# Antibody replacements at a helical face of a Rap1a immunity protein

Target, a Rap1a immunity protein domain-containing protein from Hyphomicrobiales: MCAVAPALIGMLASAPAQGRLDDTSDKRSGHGLVRACEAEQAAAASWCAAYLMGIADTLTAFGEGGHKGGLCGAAYQIEDLGETFLTWMRKHPQFLDLDMLAGASLALRERWPCR

Starting antibody Fv: VH: QVQLVQSGAEVKKPGSSVKVSCKASGGIDDVLRISWVRQAPGQGLEWMGWIYLFSGYTNYAQKFQGRVIITADESSNTAYMELNSLKSEDTAVYYCAKGQNSDRGGGYLRGNKGLDIWGQGTMVTVSS VL: DIVLTQTPLSLPVSLGDQASISCRSSQSVLSSDGNTYFHWYLQKPGQSPKLLIYKVSNLASGVPDRFSGSGSGTDFTLKISRVEAEDLGVYFCSQTTAGYISTFGAGTKLELK

Folding the sequences together gives this model.
């Protein structure tokens, strides 16, 4: 349990996207998630919050189970997830071309780290 | 405090294009989105569009769709508004503006407090 | 597009008067999130617009409490309890919908009699 979860999260930072969407690879990239989060900032319907909540829920469960690769002490409103991700990506633009999970997971883990 | 500083006044002929710049400076706050609003002499305010500086994501008012191009250089915190196929009725002061967002949820609509920082305006005169 | 109709277009006053400016929208400006993104701006002669009131009734920073905003649905009102010289200028109502699409009223000029 413990060893699998941290290794899986680390592996996904570099893995190609496995999406079944009928769009270009940009929708699975950091570019795609940035656009989805900005659309929600503008109050257009999108998928940023749903995606980030799924990641946050999963990582919170790992952190509560004692894994340092999870989230700890997380308390947020939905918009905080999108803002955390976008703020992080502006400082790490090299993640724009990677799978969106890479930037998403690192942004949330940096904001709510486990010690 | 963020300031928005615009490029200088321009005189243009009908059928030409104009490109106005808007540089954000002087503050420590992130500048997320720049909006463009124009005002014809003696008239009201008219929203043209906006841009997210980080991604270049834009939205345009329907009236200007196809004639306006808003771009950004995120590294210099500068937005640009280009209006093509100018007509005499495009004579106006062109403003850039931004909203001040709440401490949390920065860029989101529910945290938006309207357009509270405005550039000084750029007069564009279209005459033959 | 949502059309905002301001009345009156010109409001002559004496200093110390109460002033009231109305703005009516062509349809409800209540957002699906339960908020109303309806704002008031003042443009003094030769200046850029300044935000006065955001989200119907909230005073912007530095705006004196003689200004107030109210309304819901399609009808909104700005009031000045006692007009001072620095209040003269053109007042604009504004609304913002999803997509950060904004529209403005035509303006009300508050001027001395």

The site is mostly helical, spanning target residues Val34 to Ala44 and Gln77 to Pro93, plus Arg111. Antibody residues carry H: (heavy) or L: (light), target residues have no prefix, and numbering is sequential along each chain. All structures and effects come from computation, not experiment. Each step is compared with the baseline, the best design up to that point.

## CDR-H3 and CDR-L3

What does H:Gly106Ser/L:Tyr100Phe do?

Result: The pair is predicted to stabilize the complex and becomes the baseline. L:Phe100 keeps the tyrosine's packing on Ala42 and adds Gln41, suggesting that a ring needs no hydroxyl here. H:Ser106, like the glycine, only grazes Glu83, while H:Tyr108 gains a hydrogen bond to the Glu79 backbone. Either replacement could be responsible.

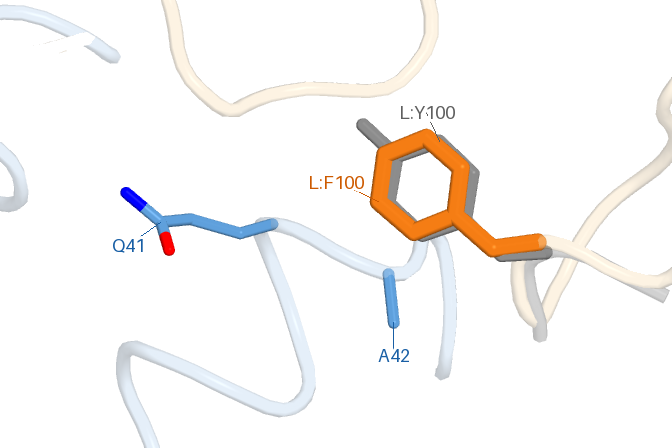
L:Tyr100Phe beside Gln41 and Ala42, with the old side chain gray, the new one orange and target residues blue. Dashes in these pictures mark polar contacts in a single prediction; some don't hold up in repeat predictions, and the text doesn't count them.

How does L:Ala98Pro/L:Ile101Asn fare?

Result: This step is predicted to stabilize the complex, and both replacements are carried forward. The contacts do not explain why. L:Pro98 only brushes Gln41, Ala42 and Ala43, and neither residue at L:101 steadily touches the target. H:Tyr108 even loses its new hydrogen bond and its Glu40 packing, and L:Gly99 its backbone bond to Ala42.

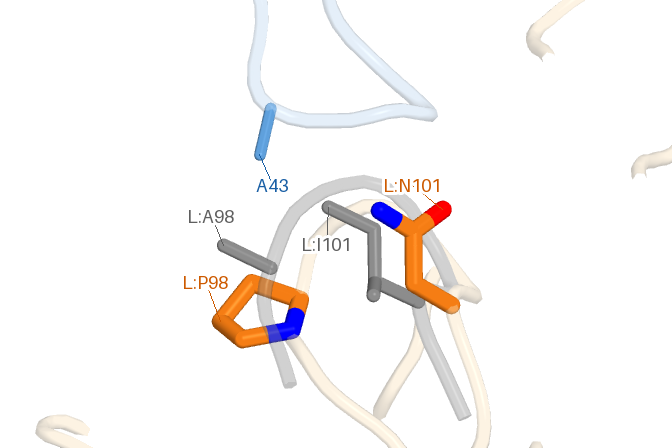
L:Ala98Pro/L:Ile101Asn near Ala43, with the old binder overlaid on the new pose.

What follows from H:Gly107Ser/H:Arg110Asn?

Result: The pair is predicted to destabilize the complex greatly and is dropped. In the baseline, H:Gly107 lightly touches Gln41 and Glu83, and H:Arg110 forms a salt bridge with Asp80. The variant has no reliable placement. Removing a positive charge beside this acidic stretch is one plausible cause.

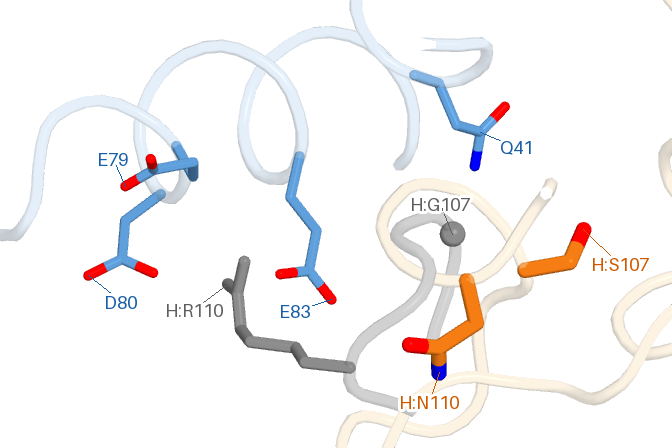
H:Gly107Ser/H:Arg110Asn with Gln41, Glu79, Asp80 and Glu83.

What about H:Asp103Asn/L:Phe100Tyr?

Result: These are predicted to destabilize the complex severely, so the baseline stands. H:Asp103 hardly meets Glu83, and L:Phe100 rests on Ala42. The variant cannot be placed with confidence. Restoring the tyrosine may undo an earlier gain, or the aspartate may help shape its loop.

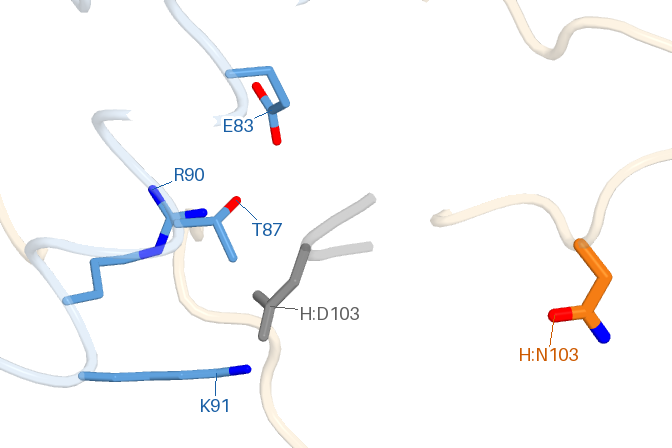
H:Asp103Asn near Glu83, Thr87, Arg90 and Lys91, with the variant overlaid on the earlier pose.

## CDR-H2 and the CDR3 loops

What is the effect of H:Tyr52Phe/H:Gly107Tyr?

Result: The step is predicted to destabilize the complex and is not kept. H:Tyr52 hydrogen bonds to Gln41 and the Glu38 backbone, whereas phenylalanine, lacking the hydroxyl, only packs on Glu38. H:Tyr107 adds a backbone hydrogen bond to Gln41 and lies against Gln41, Gly82 and Glu83. These gains may not make up for the lost bonds.

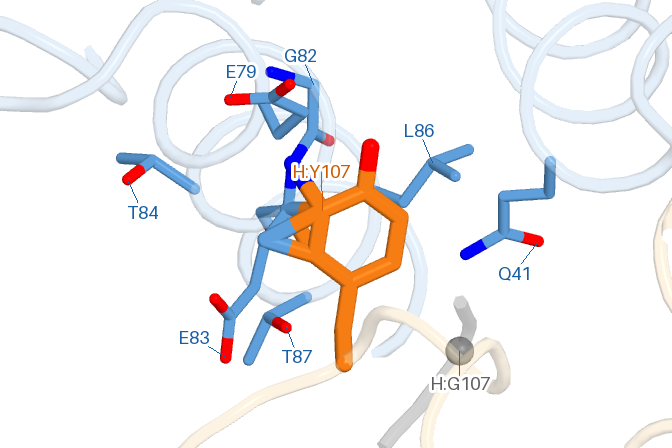
H:Gly107Tyr among target residues including Gln41, Gly82 and Glu83.

And H:Tyr52Trp/H:Arg104Asn?

Result: This combination is predicted to destabilize the complex sharply and is discarded. No dependable pose emerges. Tryptophan is bulkier than tyrosine and cannot copy its hydroxyl's bonds to Glu38 and Gln41. H:Arg104 has only marginal contact with Glu83, though its charge could still matter.

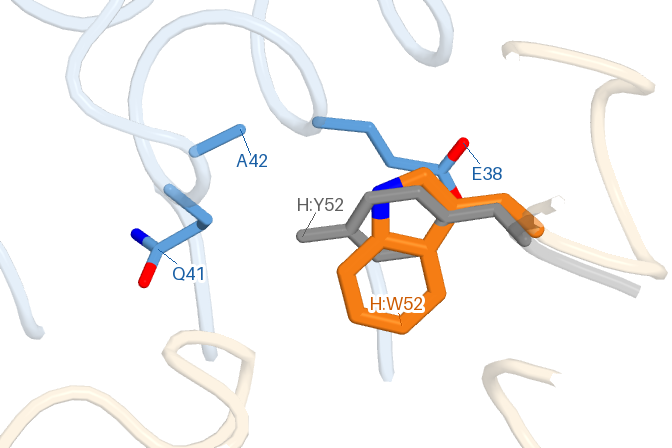
H:Tyr52Trp beside Glu38, Gln41 and Ala42.

How does the complex respond to H:Tyr52Ile/L:Gly99Asn?

Result: The pair is predicted to destabilize it heavily, leaving the baseline unchanged. The variant's position is uncertain. Isoleucine offers Glu38 and Gln41 neither ring nor hydroxyl, and asparagine might crowd the spot where L:Gly99 skims Ala42 and Ala43.

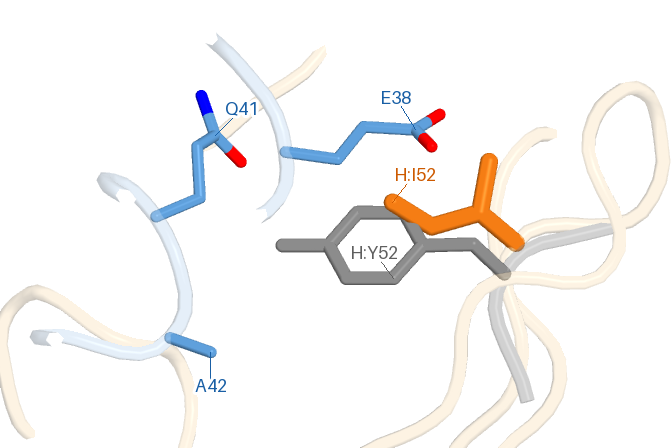
H:Tyr52Ile with Glu38, Gln41 and Ala42.

What happens with H:Gly107Gln/H:Tyr108Leu?

Result: Together they are predicted to destabilize the complex markedly, and neither is retained. H:Tyr108 covers Gln41 and Glu79 in the baseline, but the variant finds no convincing pose. Leucine may be a poor substitute on that polar surface. Alternatively, H:107, until now just touching Gln41 and Glu83, may need glycine's flexibility, which would fit all three variants there.

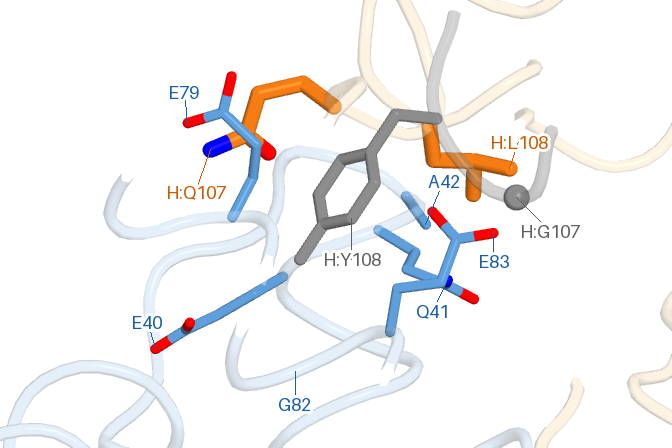
H:Gly107Gln/H:Tyr108Leu near Glu40, Gln41, Glu79 and Glu83.

What does H:Phe54Leu do?

Result: This single replacement is predicted to stabilize the complex and joins the baseline. Both side chains pack on Val34, Met89 and Arg90, but leucine trades Leu96 for Leu86. The pose shifts: the backbones of H:Ile28 and H:Val31 now hydrogen bond to Arg90, and H:Asp29 meets Lys91, although H:Tyr108 leaves Gln41. The smaller hydrophobic side chain probably lets CDR-H1 settle closer.

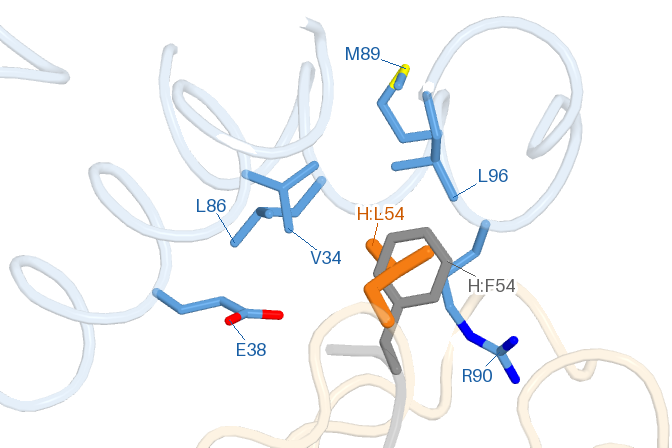
H:Phe54Leu among Val34, Leu86, Met89, Arg90 and Leu96.

## The heavy-chain loops along Glu83 to Lys91

How does H:Ser102Pro compare?

Result: It is predicted to destabilize the complex by a wide margin and is set aside. Serine hydrogen bonds to Glu83 through both backbone and side chain. Proline, with no amide hydrogen or hydroxyl, merely packs there, which likely explains the loss. H:Ile28 also loses its Arg90 bond, H:Leu32 leaves Thr87, and H:Leu54 exchanges Leu86 for Leu96.

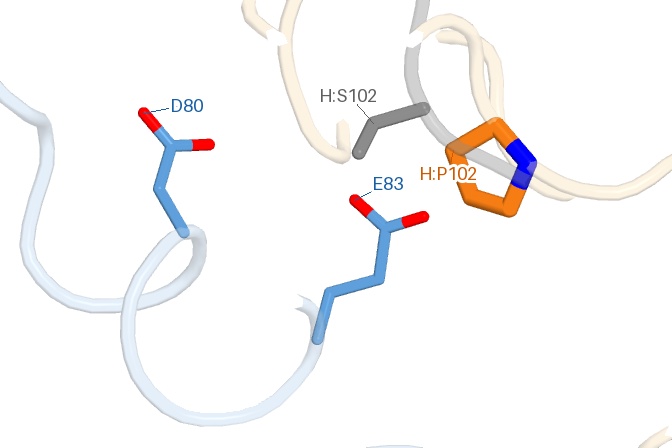
H:Ser102Pro beside Asp80 and Glu83.

What comes of H:Val31Phe/L:Pro98Ala?

Result: The step is predicted to destabilize the complex strongly and is not adopted. H:Phe31 packs on Leu86 but lacks the valine's backbone bond to Arg90. As the pose shifts, H:Ile28 loses Arg90, H:Asp29 its Lys91 packing and H:Leu32 its Leu86 contact. The large ring may displace CDR-H1. L:98 keeps the same faint contacts, though losing proline could also contribute.

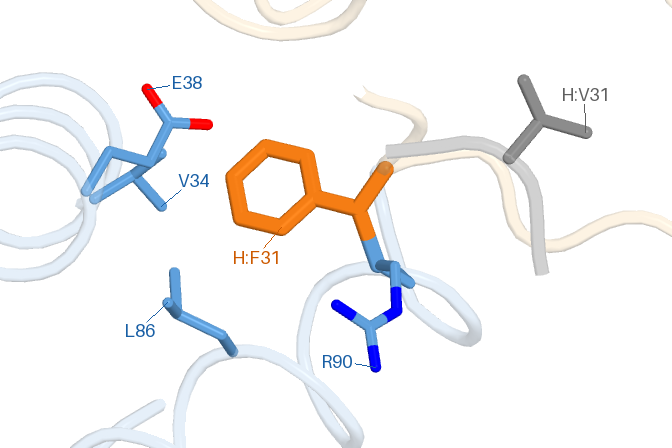
H:Val31Phe near Val34, Glu38, Leu86 and Arg90, with the old binder overlaid on the new pose.

What does H:Gly114Ala change?

Result: It is predicted to destabilize the complex, so glycine stays. Neither residue steadily touches the target, yet H:Leu54 loses its packing on Leu86. The effect is presumably indirect, perhaps through the shape of CDR-H3.

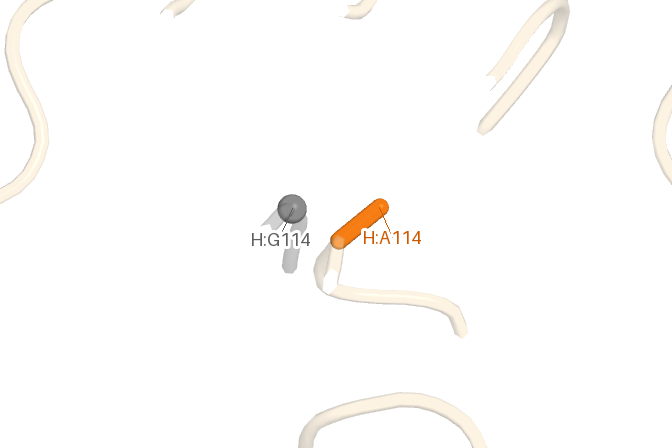
H:Gly114Ala, with no target residue close enough to be drawn.

What about H:Asn101Arg/H:Ser102Thr?

Result: The pair is predicted to destabilize the complex greatly and is dropped. In the baseline, H:Asn101 packs on Glu83 while H:Ser102 hydrogen bonds to it. The variant has no trustworthy pose, although arginine complements glutamate's charge and threonine keeps a hydroxyl. Added bulk may spoil a close fit.

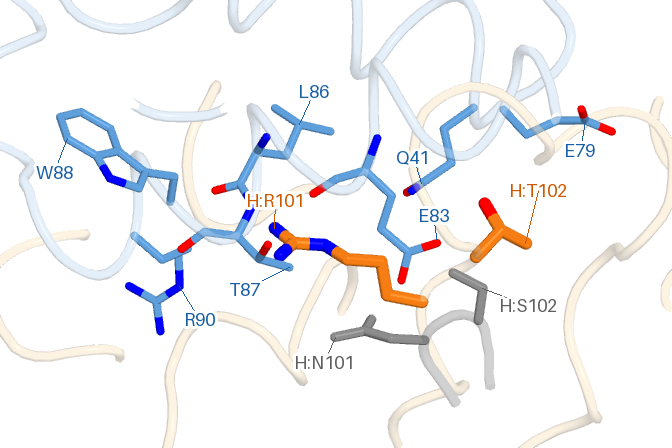
H:Asn101Arg/H:Ser102Thr near Glu83, Leu86 and Thr87, with the variant overlaid on the earlier pose.

## CDR-H1 and CDR-H2

How does H:Asp29Tyr/H:Tyr52Trp fare?

Result: These replacements are predicted to destabilize the complex severely and are left behind. H:Tyr29 lies against Arg90 and Lys91 but cannot form the aspartate's salt bridge with Lys91. H:Trp52 still packs on Glu38 and Gln41, without the hydrogen bond to Gln41. H:Arg33 loses its Gln41 bond too, while H:Leu32 leaves Thr87 and H:Tyr57 leaves Glu38. Packing alone seems a poor exchange for polar pairing.

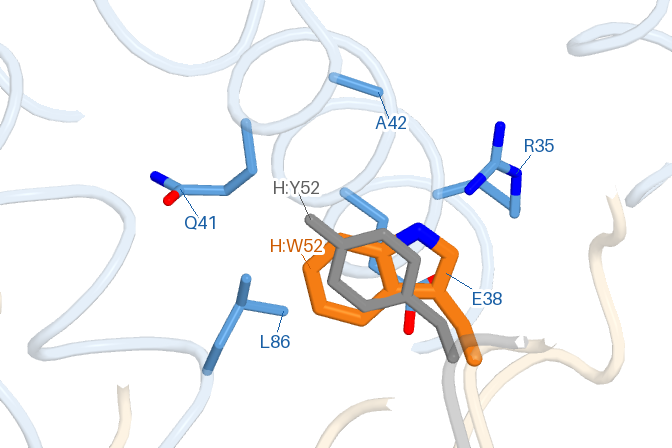
H:Tyr52Trp among Arg35, Glu38, Gln41, Ala42 and Leu86.

What is the effect of H:Val31Ala/H:Tyr57Phe?

Result: The step is predicted to destabilize the complex sharply, and the baseline holds. H:Val31 bonds to Arg90 through its backbone, and H:Tyr57 lies over Arg35, Glu38 and Ala39. The variant cannot be placed reliably. Alanine retains the backbone and phenylalanine the ring, so these contacts do not readily explain the loss.

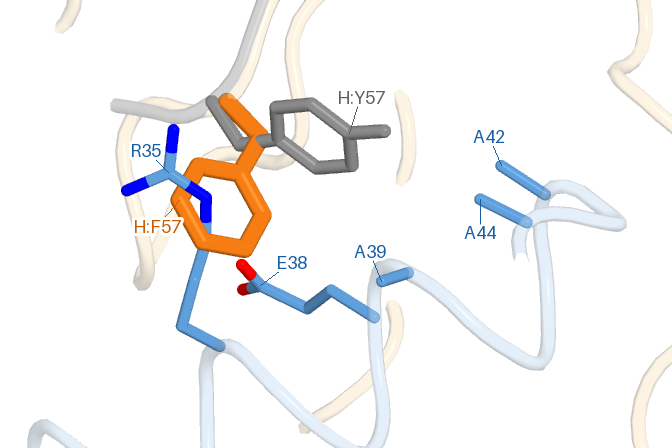
H:Tyr57Phe near Arg35, Glu38 and Ala39, with the variant overlaid on the earlier pose.

## The whole interface

The best design carries H:Phe54Leu/H:Gly106Ser/L:Ala98Pro/L:Tyr100Phe/L:Ile101Asn. It is predicted to form a far more stable complex than the start, with a confidently modelled interface.

Final sequence: VH: QVQLVQSGAEVKKPGSSVKVSCKASGGIDDVLRISWVRQAPGQGLEWMGWIYLLSGYTNYAQKFQGRVIITADESSNTAYMELNSLKSEDTAVYYCAKGQNSDRGSGYLRGNKGLDIWGQGTMVTVSS VL: DIVLTQTPLSLPVSLGDQASISCRSSQSVLSSDGNTYFHWYLQKPGQSPKLLIYKVSNLASGVPDRFSGSGSGTDFTLKISRVEAEDLGVYFCSQTTPGFNSTFGAGTKLELK

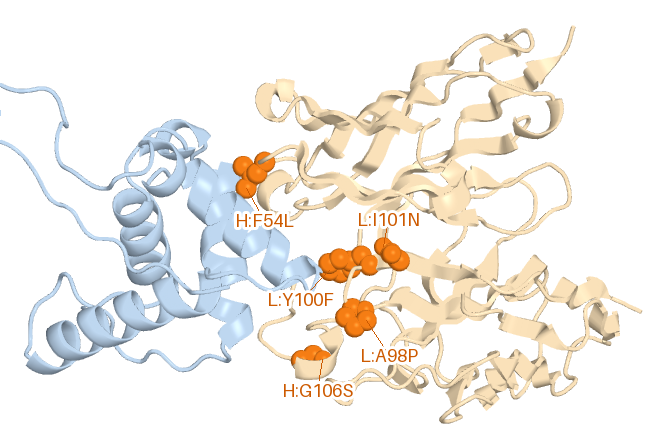
The final complex, with the target pale blue, the binder pale orange and side chains that differ from the start as orange spheres.

What does this target want from a binder?

The predictions favor leucine over phenylalanine at H:54, against Val34, Leu86, Met89 and Arg90, and serine at H:102, hydrogen bonding to Glu83. Both preferences rest on single replacements, as does that for glycine at H:114.

Paired replacements give less certain support to tyrosine at H:52 for Glu38 and Gln41, aspartate at H:29 for Lys91, and arginine at H:110 beside Glu79 and Asp80. They likewise favor valine at H:31, tyrosine at H:57 and H:108, and phenylalanine at L:100 over Gln41 and Ala42. In the final model, Arg90 is a hub, held by the CDR-H1 backbone and by framework residues H:Glu74 and H:Asn77.

The predictions argue against proline at H:102, added bulk at H:31, H:101 or H:107, and trading hydrogen bonds or salt bridges for packing alone.